# Shaping an antibody interface against a HicA-family toxin

The target was an addiction module toxin of the HicA family from the Parcubacteria group, or possibly one domain of that protein.

Target sequence: MKPAEMLRVLLKAGFVIIRTRGSHILLRHPVTKRATTVLMHSGDLYRRTIANTLKQAGLPVKEFLRLLKH

The binder was an antibody Fv, starting from these chains: VH: QVQLVQSGAEVKKPGSSVKVSCKASGGFFSKQLISWVRQAPGQGLEWMGGIYAGFGIINYAQKFQGRVTITADESTSTAYMELSSLRSEDTAVYYCARGDNLDDDDDEYYYYALDIWGQGTTVTVSS VL: QSALTQPASVSASPGQSITISCTGTSSSNIDYDYVSWYQQHPGKAPKLLIFDVNKRPSGVSHRFSGSKSGNTASLTISGLQAEDEADYYCSSLAVYNKIVFGTGTKVTVL

This is the structural model for those sequences.
Amino acid sequence: MKPAEMLRVLLKAGFVIIRTRGSHILLRHPVTKRATTVLMHSGDLYRRTIANTLKQAGLPVKEFLRLLKH
Amino acid sequence: QVQLVQSGAEVKKPGSSVKVSCKASGGFFSKQLISWVRQAPGQGLEWMGGIYAGFGIINYAQKFQGRVTITADESTSTAYMELSSLRSEDTAVYYCARGDNLDDDDDEYYYYALDIWGQGTTVTVSS
Amino acid sequence: QSALTQPASVSASPGQSITISCTGTSSSNIDYDYVSWYQQHPGKAPKLLIFDVNKRPSGVSHRFSGSKSGNTASLTISGLQAEDEADYYCSSLAVYNKIVFGTGTKVTVL
């Protein structure tokens, strides 16, 4: 999974881009107040990085998989 | 010294389209989030949409969905806003604006805090 | 329509303080931690005064301050001066990367 795909899922989940610093993108959900960061690079995301991003976002894996497909 | 320079005033007929350009000077176009904001005479500010070309993100206000197209050309550091099916209520000043950054050392860009504004482009729609 | 409501006008004499409110509805999906305030003089582009509720960009007078409580953000102008006569707009982020502007407030210096 590429960083750009994770970014698109988070936007579909209602997160908004707050700011960027270099290749780091800070996102926050206006309702849940959860925040997470995506590092934009050319390689695939490690499984642990995906898991940590979803945990920080408060996004259940089931919902993540649903948004990824649709 | 970042500047946003917009194309000149336009007079249009109802049913036509207008395309406004916004050229960024300074070396940071790929990191810019360019927003388009309009203001009808005697009225408030109205966000139309925005583009973050570096991430392929384009967002539109629901009111303008289907009538507005926002694009960017990184090779010329220029963003564009095209509004179609023009009506008299589209008569307004159209601004481009971007979120500013901290100093060069921090390289931080804010999406929502529009610090740098173009000069505005007056579009008049009359029959 | 706008999800952020401001009073249409506020007036006071030089040296006084004024406060402009910016109130969202309970059903709005607005992040009240990311409220900005803009000043606009006639014929000019807006100028950013406040971001992140209460932060001033470099070069903005300390007479401008911001705060929030619940679904309401506030801009306070202390020591009101003639050049403060302008229109003022709040803005914030909403879900799906949307920016929302408030309805605007005309400040008159008596």
């Amino acid at each position: 999974m590429k960083p750009a795909e994770m970014l698109r899922v988070l936007l579909k989940a209602g997160f908004v881009i707050i700011r960027t610093r270099g290749s780091h993108i800070l996102l926050r959900h206006p309702v849940t107040k959860r925040a997470t960061t995506v590092l934009m690079h050319s390689g695939d995301l490690y499984r642990r990085t995906i898991a940590n991003t979803l945990k920080q976002a408060g996004l259940p894996v089931k919902e993540f998989l649903r948004l990824l497909k649709h | 010294q970042v500047q946003l320079v917009q194309s000149g005033a336009e007079v249009k007929k109802p049913g036509s389209s207008v395309k406004v350009s916004c050229k960024a000077s300074g070396g940071f176009f790929s990191k810019q989030l360019i927003s388009w904001v309009r203001q009808a005479p005697g009225q408030g500010l109205e966000w139309m949409g925005g583009i973050y070309a570096g991430f392929g993100i384009i967002n539109y206000a629901q009111k303008f969905q289907g009538r507005v197209t926002i694009t960017a050309d990184e090779s010329t550091s220029t963003a564009y806003m095209e509004l179609s099916s023009l009506r008299s209520e589209d008569t307004a000043v159209y601004y481009c604006a971007r979120g500013d950054n901290l100093d060069d050392d921090d390289d931080e860009y804010y999406y929502y805090a529009l610090d740098i504004w173009g000069q505005g482009t007056t579009v008049t729609v009359s029959s | 329509q706008s999800a952020l409501t401001q009073p249409a006008s506020v007036s006071a004499s030089p040296g006084q303080s004024i406060t402009i409110s910016c109130t969202g509805t309970s059903s709005s999906n607005i992040d009240y931690d990311y409220v900005s305030w803009y000043q606009q003089h006639p014929g000019k582009a807006p100028k950013l005064l406040i971001f992140d509720v209460n932060k001033r960009p470099s070069g903005v007078s300390h007479r401008f301050s911001g705060s929030k409580s619940g679904n309401t953000a506030s801009l306070t102008i202390s020591g009101l001066q003639a050049e403060d006569e302008a229109d003022y707009y709040c803005s914030s982020l909403a879900v799906y990367n949307k920016i929302v502007f408030g309805t605007g407030t005309k400040v008159t210096v008596l």

Residues were numbered sequentially along each chain, not by an antibody scheme. The site on the target comprised a helix bearing L7 to A13, a short loop at G14 and F15, a strand from V16 to R21, and nearby residues including I25, R28, P30, K33 and M40. All structures and binding outcomes were computed from modelled interfaces, not measured. Each mutant was built on, and compared with, the best design up to that point, termed the reference.

## Heavy CDR-H3 and its surroundings

It seemed from the model that heavy Y52->H and heavy Y109->L, placed together in the starting design, were inconsequential for binding. Heavy Y52, in CDR-H2, had only grazed target T20, and histidine found no lasting partner. Heavy L109 kept the backbone hydrogen bond that tyrosine had made with target T20, a bond that requires no particular side chain.

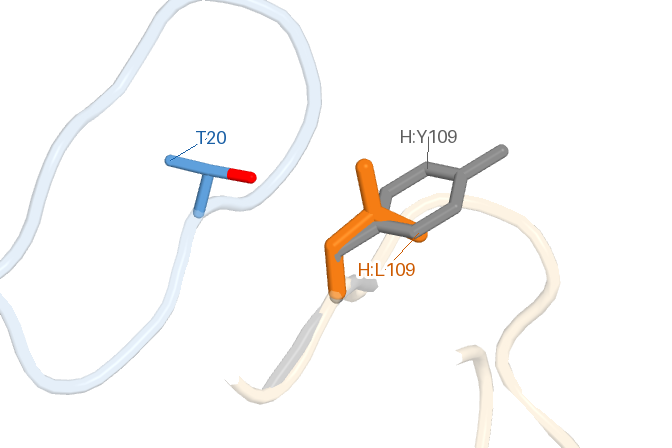
Heavy Y109->L beside target T20, with the old side chain in gray, the new one in orange and the target in blue. Each close-up shows one of several predicted models, with close polar atoms joined by dashes; only those that persist from model to model count as bonds in the text.

Heavy Y109->W was predicted to leave the binder about as potent as the reference. Tryptophan lost the backbone bond to target T20 and made no stable contact in its place. The contacts did not explain why this loss was tolerated.

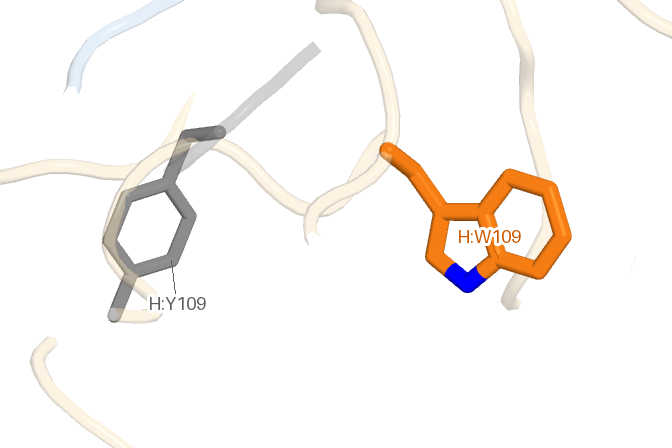
Heavy Y109->W, with the old binder laid onto the new pose and no target residue near enough to draw.

In our computational screen, heavy E108->Q with light Y96->W was predicted to leave binding essentially unchanged. Heavy E108 had formed salt bridges with target R19 and R21, whereas the neutral glutamine lay against R19 and hydrogen-bonded to R21. In CDR-L3, tryptophan retained the contacts with target K12 and G14 and reached A13, while light N29 lost target V31. Both replacements plausibly preserved enough of the original chemistry, although opposing effects could have cancelled.

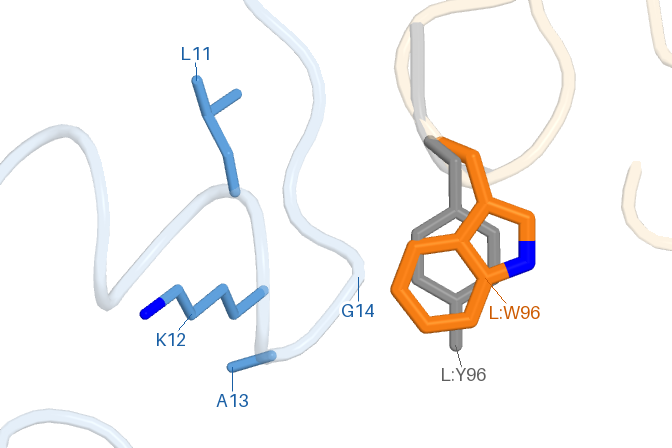
Light Y96->W beside target L11, K12, A13 and G14.

As for heavy Y109->F with light Y34->L, the pair left predicted affinity much as it was. Phenylalanine preserved the backbone bond to target T20. In CDR-L1, leucine kept the hydrophobic contact with target I18 but gave up the one with R28, a loss perhaps offset by a new salt bridge between light D33 and target K33.

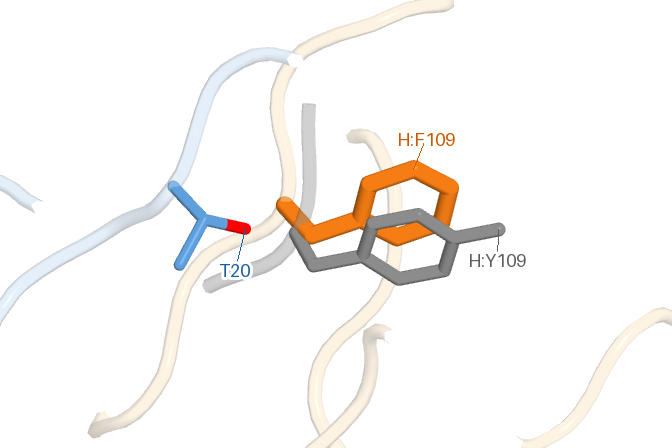
Heavy Y109->F beside target T20.

The heavy D106->S mutant looked, in the model, neither better nor worse than the reference. Neither aspartate nor serine engaged the target consistently, suggesting that this CDR-H3 charge contributed little.

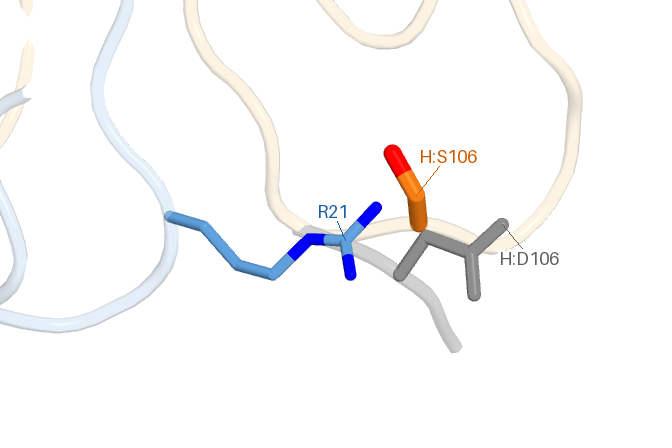
Heavy D106->S near target R21.

Heavy Y110->F also appeared to be of no consequence for predicted binding. Both rings rested against target R19. An aromatic face can lie along an arginine side chain without a hydroxyl group, which probably accounted for the tolerance.

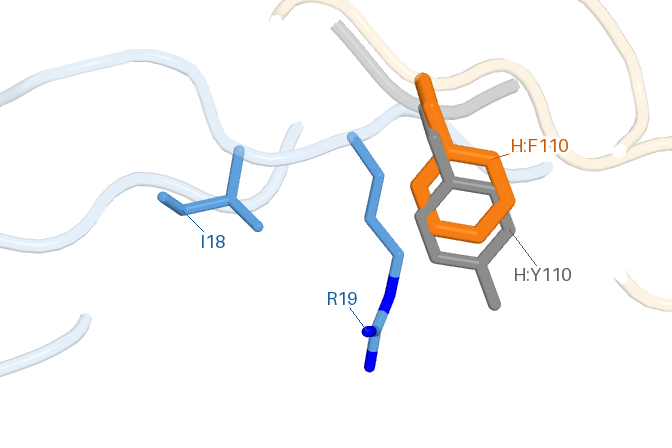
Heavy Y110->F beside target I18 and R19.

Combining heavy F28->S with heavy D106->S gave a binder expected to be about as potent as the reference. Heavy position 28, in CDR-H1, had no persistent target contact in either form, and heavy S106 merely brushed target R21. None of the changes so far was retained, and the starting design remained the reference.

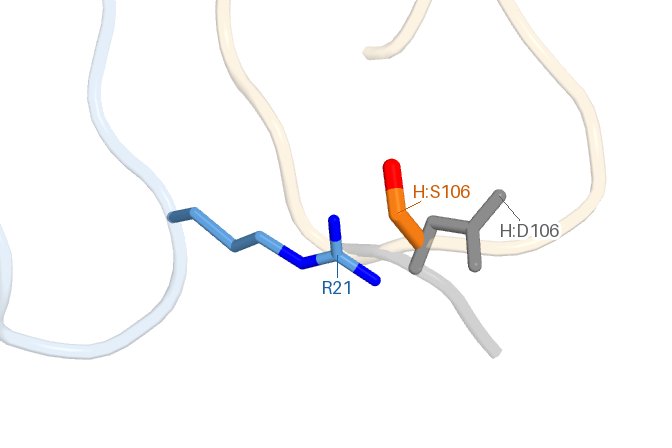
Heavy D106->S, in the double mutant, near target R21.

## The CDR3 loops around target V16

In the screen, light L93->P was predicted to strengthen binding greatly, and this mutant became the reference. Proline sat against target V16, as leucine had. The difference lay further along CDR-L3, where light N97 lost its contact with V16 and gained a backbone hydrogen bond to target F15. Because proline restricts the backbone, it may have favored a loop shape that paired better with the target's main chain.

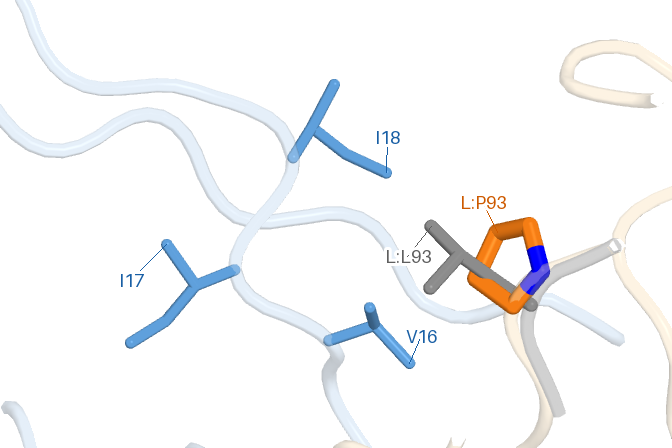
Light L93->P beside target V16, I17 and I18.

Heavy Y111->F with heavy Y112->T improved predicted affinity, and both changes were carried into the new reference. Phenylalanine kept the contact with target I17 and the backbone bond to I18, and also reached V16, while the smaller threonine still lay against I18. Elsewhere, heavy L33 met target I17 and light N97 regained V16, although heavy I57 lost L11. A ring without a hydroxyl may have suited this aliphatic patch, but the two changes were not tested separately.

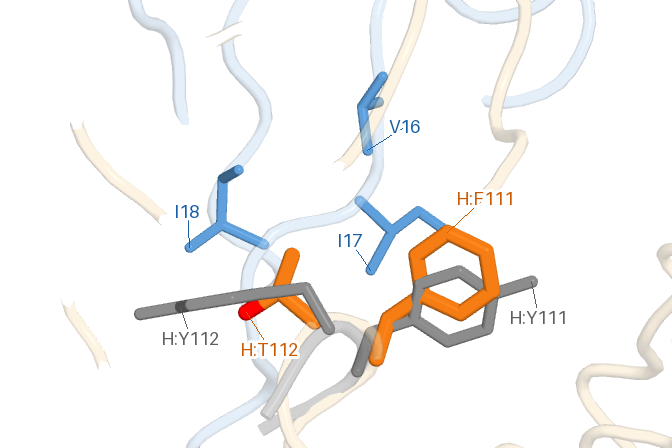
Heavy Y111->F and Y112->T beside target V16, I17 and I18.

## The CDR1 loops and heavy CDR-H2

It seemed that heavy Y52->V with heavy D104->P, placed in this reference, was unfavorable to modelled binding, and the pair was not kept. Heavy Y52 had by now come to rest on target L7 and I25, and the shorter valine held neither. Heavy F55 also lost a backbone hydrogen bond to target R8, though it gained contact with I25. The earlier tolerance of histidine had been seen when the tyrosine was scarcely engaged, so lost packing was a reasonable explanation here. However, proline at heavy 104 might have altered CDR-H3, even though that position had no lasting target contact before or after.

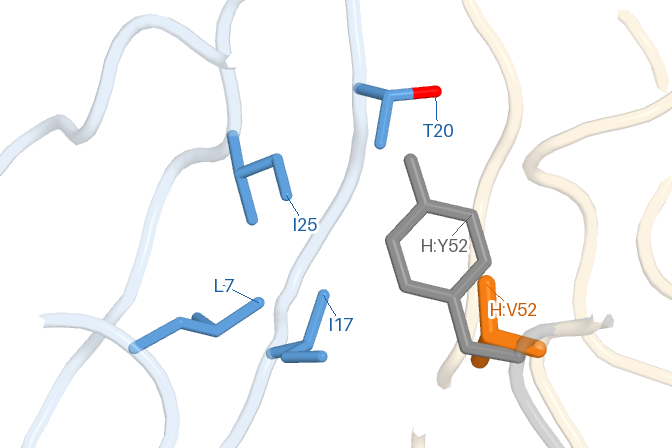
Heavy Y52->V with target L7, I17, T20 and I25.

Heavy K31->R with heavy D104->P was predicted to render the binder less potent, so the reference stood. In CDR-H1, a glancing contact with target T20 gave way to an equally faint one with S23, and heavy 104 again stayed uninvolved. Heavy L33 lost target I17 and heavy Y52 lost L7 and I25, while heavy I57 and F111 gained contacts. This mutant alone could not show which change was responsible.

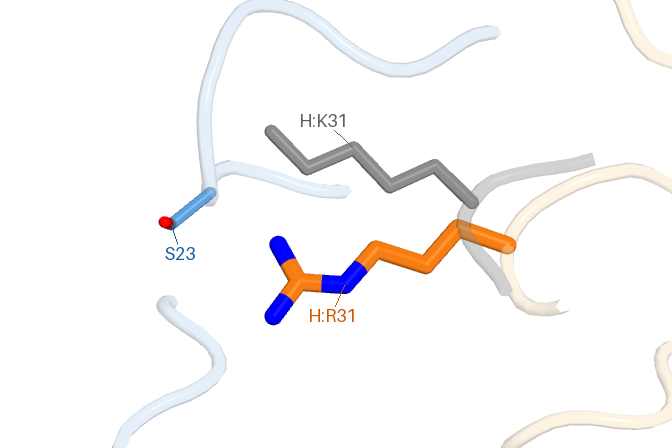
Heavy K31->R, in the double mutant, near target S23.

Screened alone, heavy K31->R was predicted to weaken binding and was likewise set aside. Arginine now hydrogen-bonded to target S23 and the backbone of G22. Yet heavy L33 lost target I17, heavy Y52 lost L7, and heavy F55 lost its bond to R8. The new polar contacts apparently did not repay the disturbance around them, and this loss arose without any proline at heavy 104.

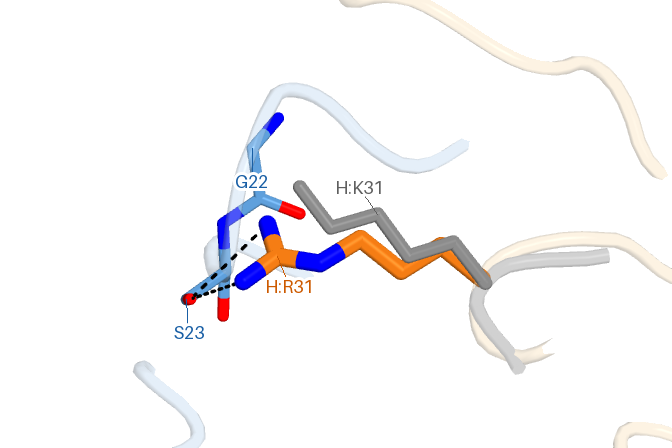
Heavy K31->R beside target G22 and S23.

For heavy Y52->M with light D31->W, predicted affinity fell steeply, and neither change was kept. Methionine only skimmed target I17 and T20, abandoning the tyrosine's contacts with L7 and I25. In CDR-L1, tryptophan touched target I18 as well as R28 and P30, but could not reproduce the aspartate's salt bridge with R28. The lost charge pair, the lost tyrosine packing, or both could have caused the decline.

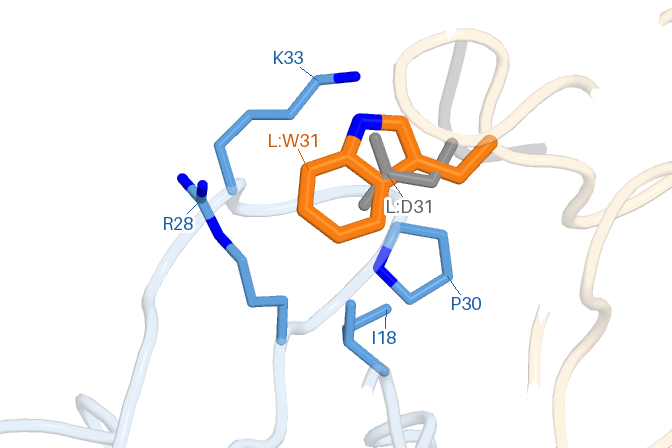
Light D31->W with target I18, R28, P30 and K33.

The heavy L33->G mutant looked like a worse binder in the model and was discarded. Removing this CDR-H1 side chain erased its contact with target I17. Heavy Y52 took up I17 but left L7 and I25, and heavy F55 lost its bond to target R8. Leucine may therefore have both covered the hydrophobic strand and helped to position CDR-H2.

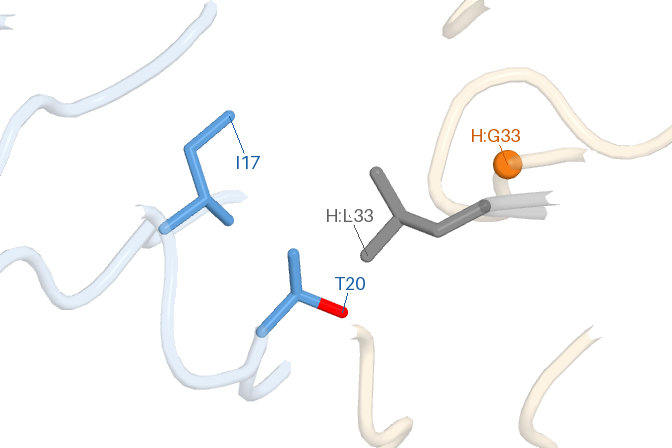
Heavy L33->G near target I17 and T20.

## The light-chain side of the interface

Light P93->V appeared unfavorable to computed binding, so proline was retained. Valine still touched target V16, but the heavy-chain contacts rearranged, with heavy L33 and Y52 losing their partners while heavy F55, I57 and F111 gained others. Since leucine, valine and proline all reached V16, the advantage of proline more probably came from backbone geometry than from hydrophobic contact alone.

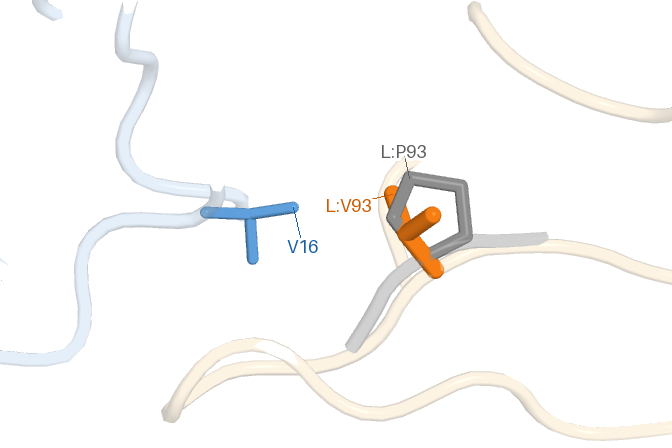
Light P93->V beside target V16.

Light D33->I was expected to render the binder far less potent, and it was not adopted. The CDR-L1 aspartate had lain against target R28 and formed a salt bridge with it. Isoleucine instead contacted target V16 and P30, and the binder settled in a different pose, bringing light Y32 against target R28 and K33 while heavy L33 and Y52 lost their packing. This single change suggested that the charge pair helped to orient the whole Fv.

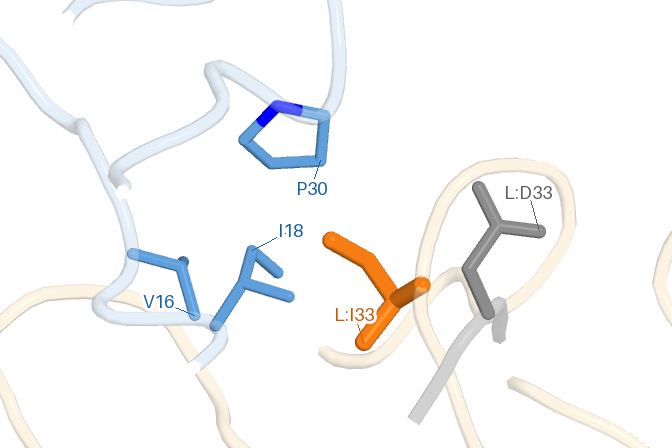
Light D33->I with target V16, I18 and P30, the old binder laid onto the new pose.

Our screen predicted that heavy Y109->I with light D31->S would weaken binding severely, leaving the reference in place. Isoleucine maintained the backbone bond to target T20. Serine kept target P30 but lost both the packing and the salt bridge with R28, and light Y96 lost a backbone bond to target G14. Heavy 109 had accepted several residues in the starting design, which made light D31->S the likelier cause, although it was not isolated and a β-branched residue at heavy 109 might have contributed.

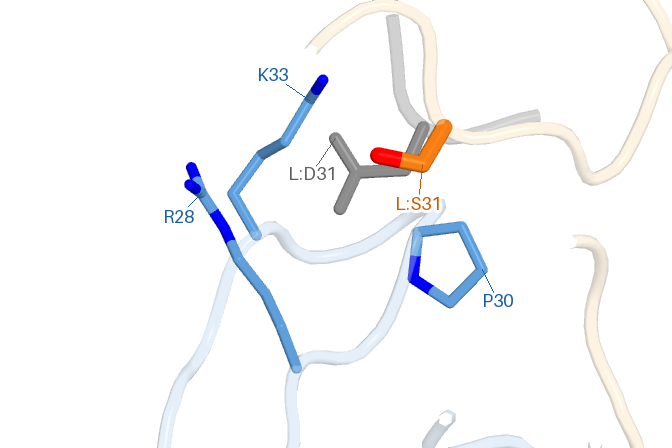
Light D31->S with target R28, P30 and K33.

Light Y96->T sharply lowered predicted affinity and was not carried forward. Tyrosine had rested on target K12 and G14 and shared a backbone hydrogen bond with G14, whereas threonine held no stable contact. The neighboring light N97 also lost target V16. Given the earlier tolerance of tryptophan in a double mutant, a large aromatic side chain seemed to be what seated this loop at the end of the target helix.

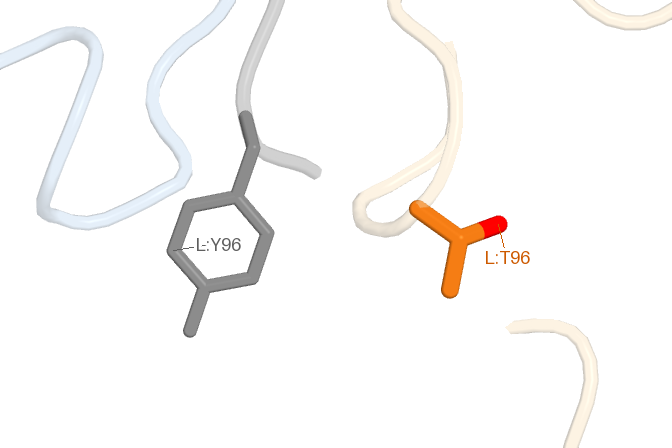
Light Y96->T, with the old binder laid onto the new pose and no target residue near enough to draw.

## The interface as a whole

The best design carried light L93->P, heavy Y111->F and heavy Y112->T. It was predicted to bind far better than the starting design, although confidence in its modelled interface was only moderate.

Final design: VH: QVQLVQSGAEVKKPGSSVKVSCKASGGFFSKQLISWVRQAPGQGLEWMGGIYAGFGIINYAQKFQGRVTITADESTSTAYMELSSLRSEDTAVYYCARGDNLDDDDDEYYFTALDIWGQGTTVTVSS VL: QSALTQPASVSASPGQSITISCTGTSSSNIDYDYVSWYQQHPGKAPKLLIFDVNKRPSGVSHRFSGSKSGNTASLTISGLQAEDEADYYCSSPAVYNKIVFGTGTKVTVL

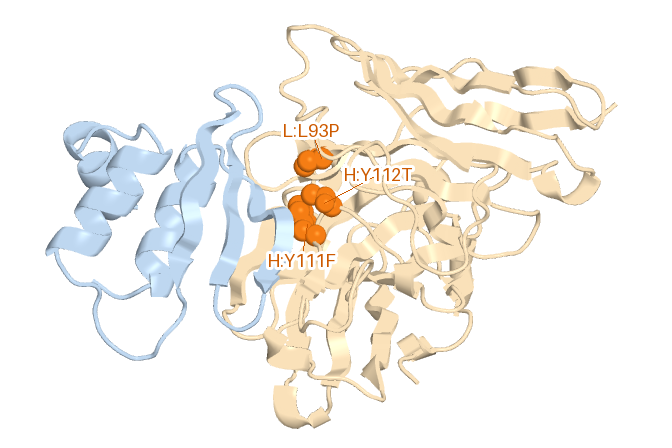
The whole final complex, with the target in pale blue, the binder in pale orange and the side chains that differ from the start as orange spheres.

On the light chain, the predictions favored acidic residues at positions 31 and 33, facing target R28. The evidence was direct for light D33 and came only from double mutants for light D31. They also favored proline at light 93 and a large aromatic residue at light 96, in a loop that formed backbone bonds with target G14 and F15.

On the heavy chain, they favored close packing over the target's aliphatic surface: the F111 and T112 pair along target V16 to I18, leucine at heavy 33 against target I17, and probably tyrosine at heavy 52 against target L7 and I25. Heavy 28, 106 and 108 to 110 tolerated the replacements made in the starting design, but without predicted gain.

The changes to avoid, according to the model, were removing the charges that face target R28, putting a small residue at light 96, replacing light P93, stripping the side chain from heavy 33 and introducing arginine at heavy 31. Added contacts were no guarantee of better predicted binding when they came at the expense of the existing salt bridges or hydrophobic packing.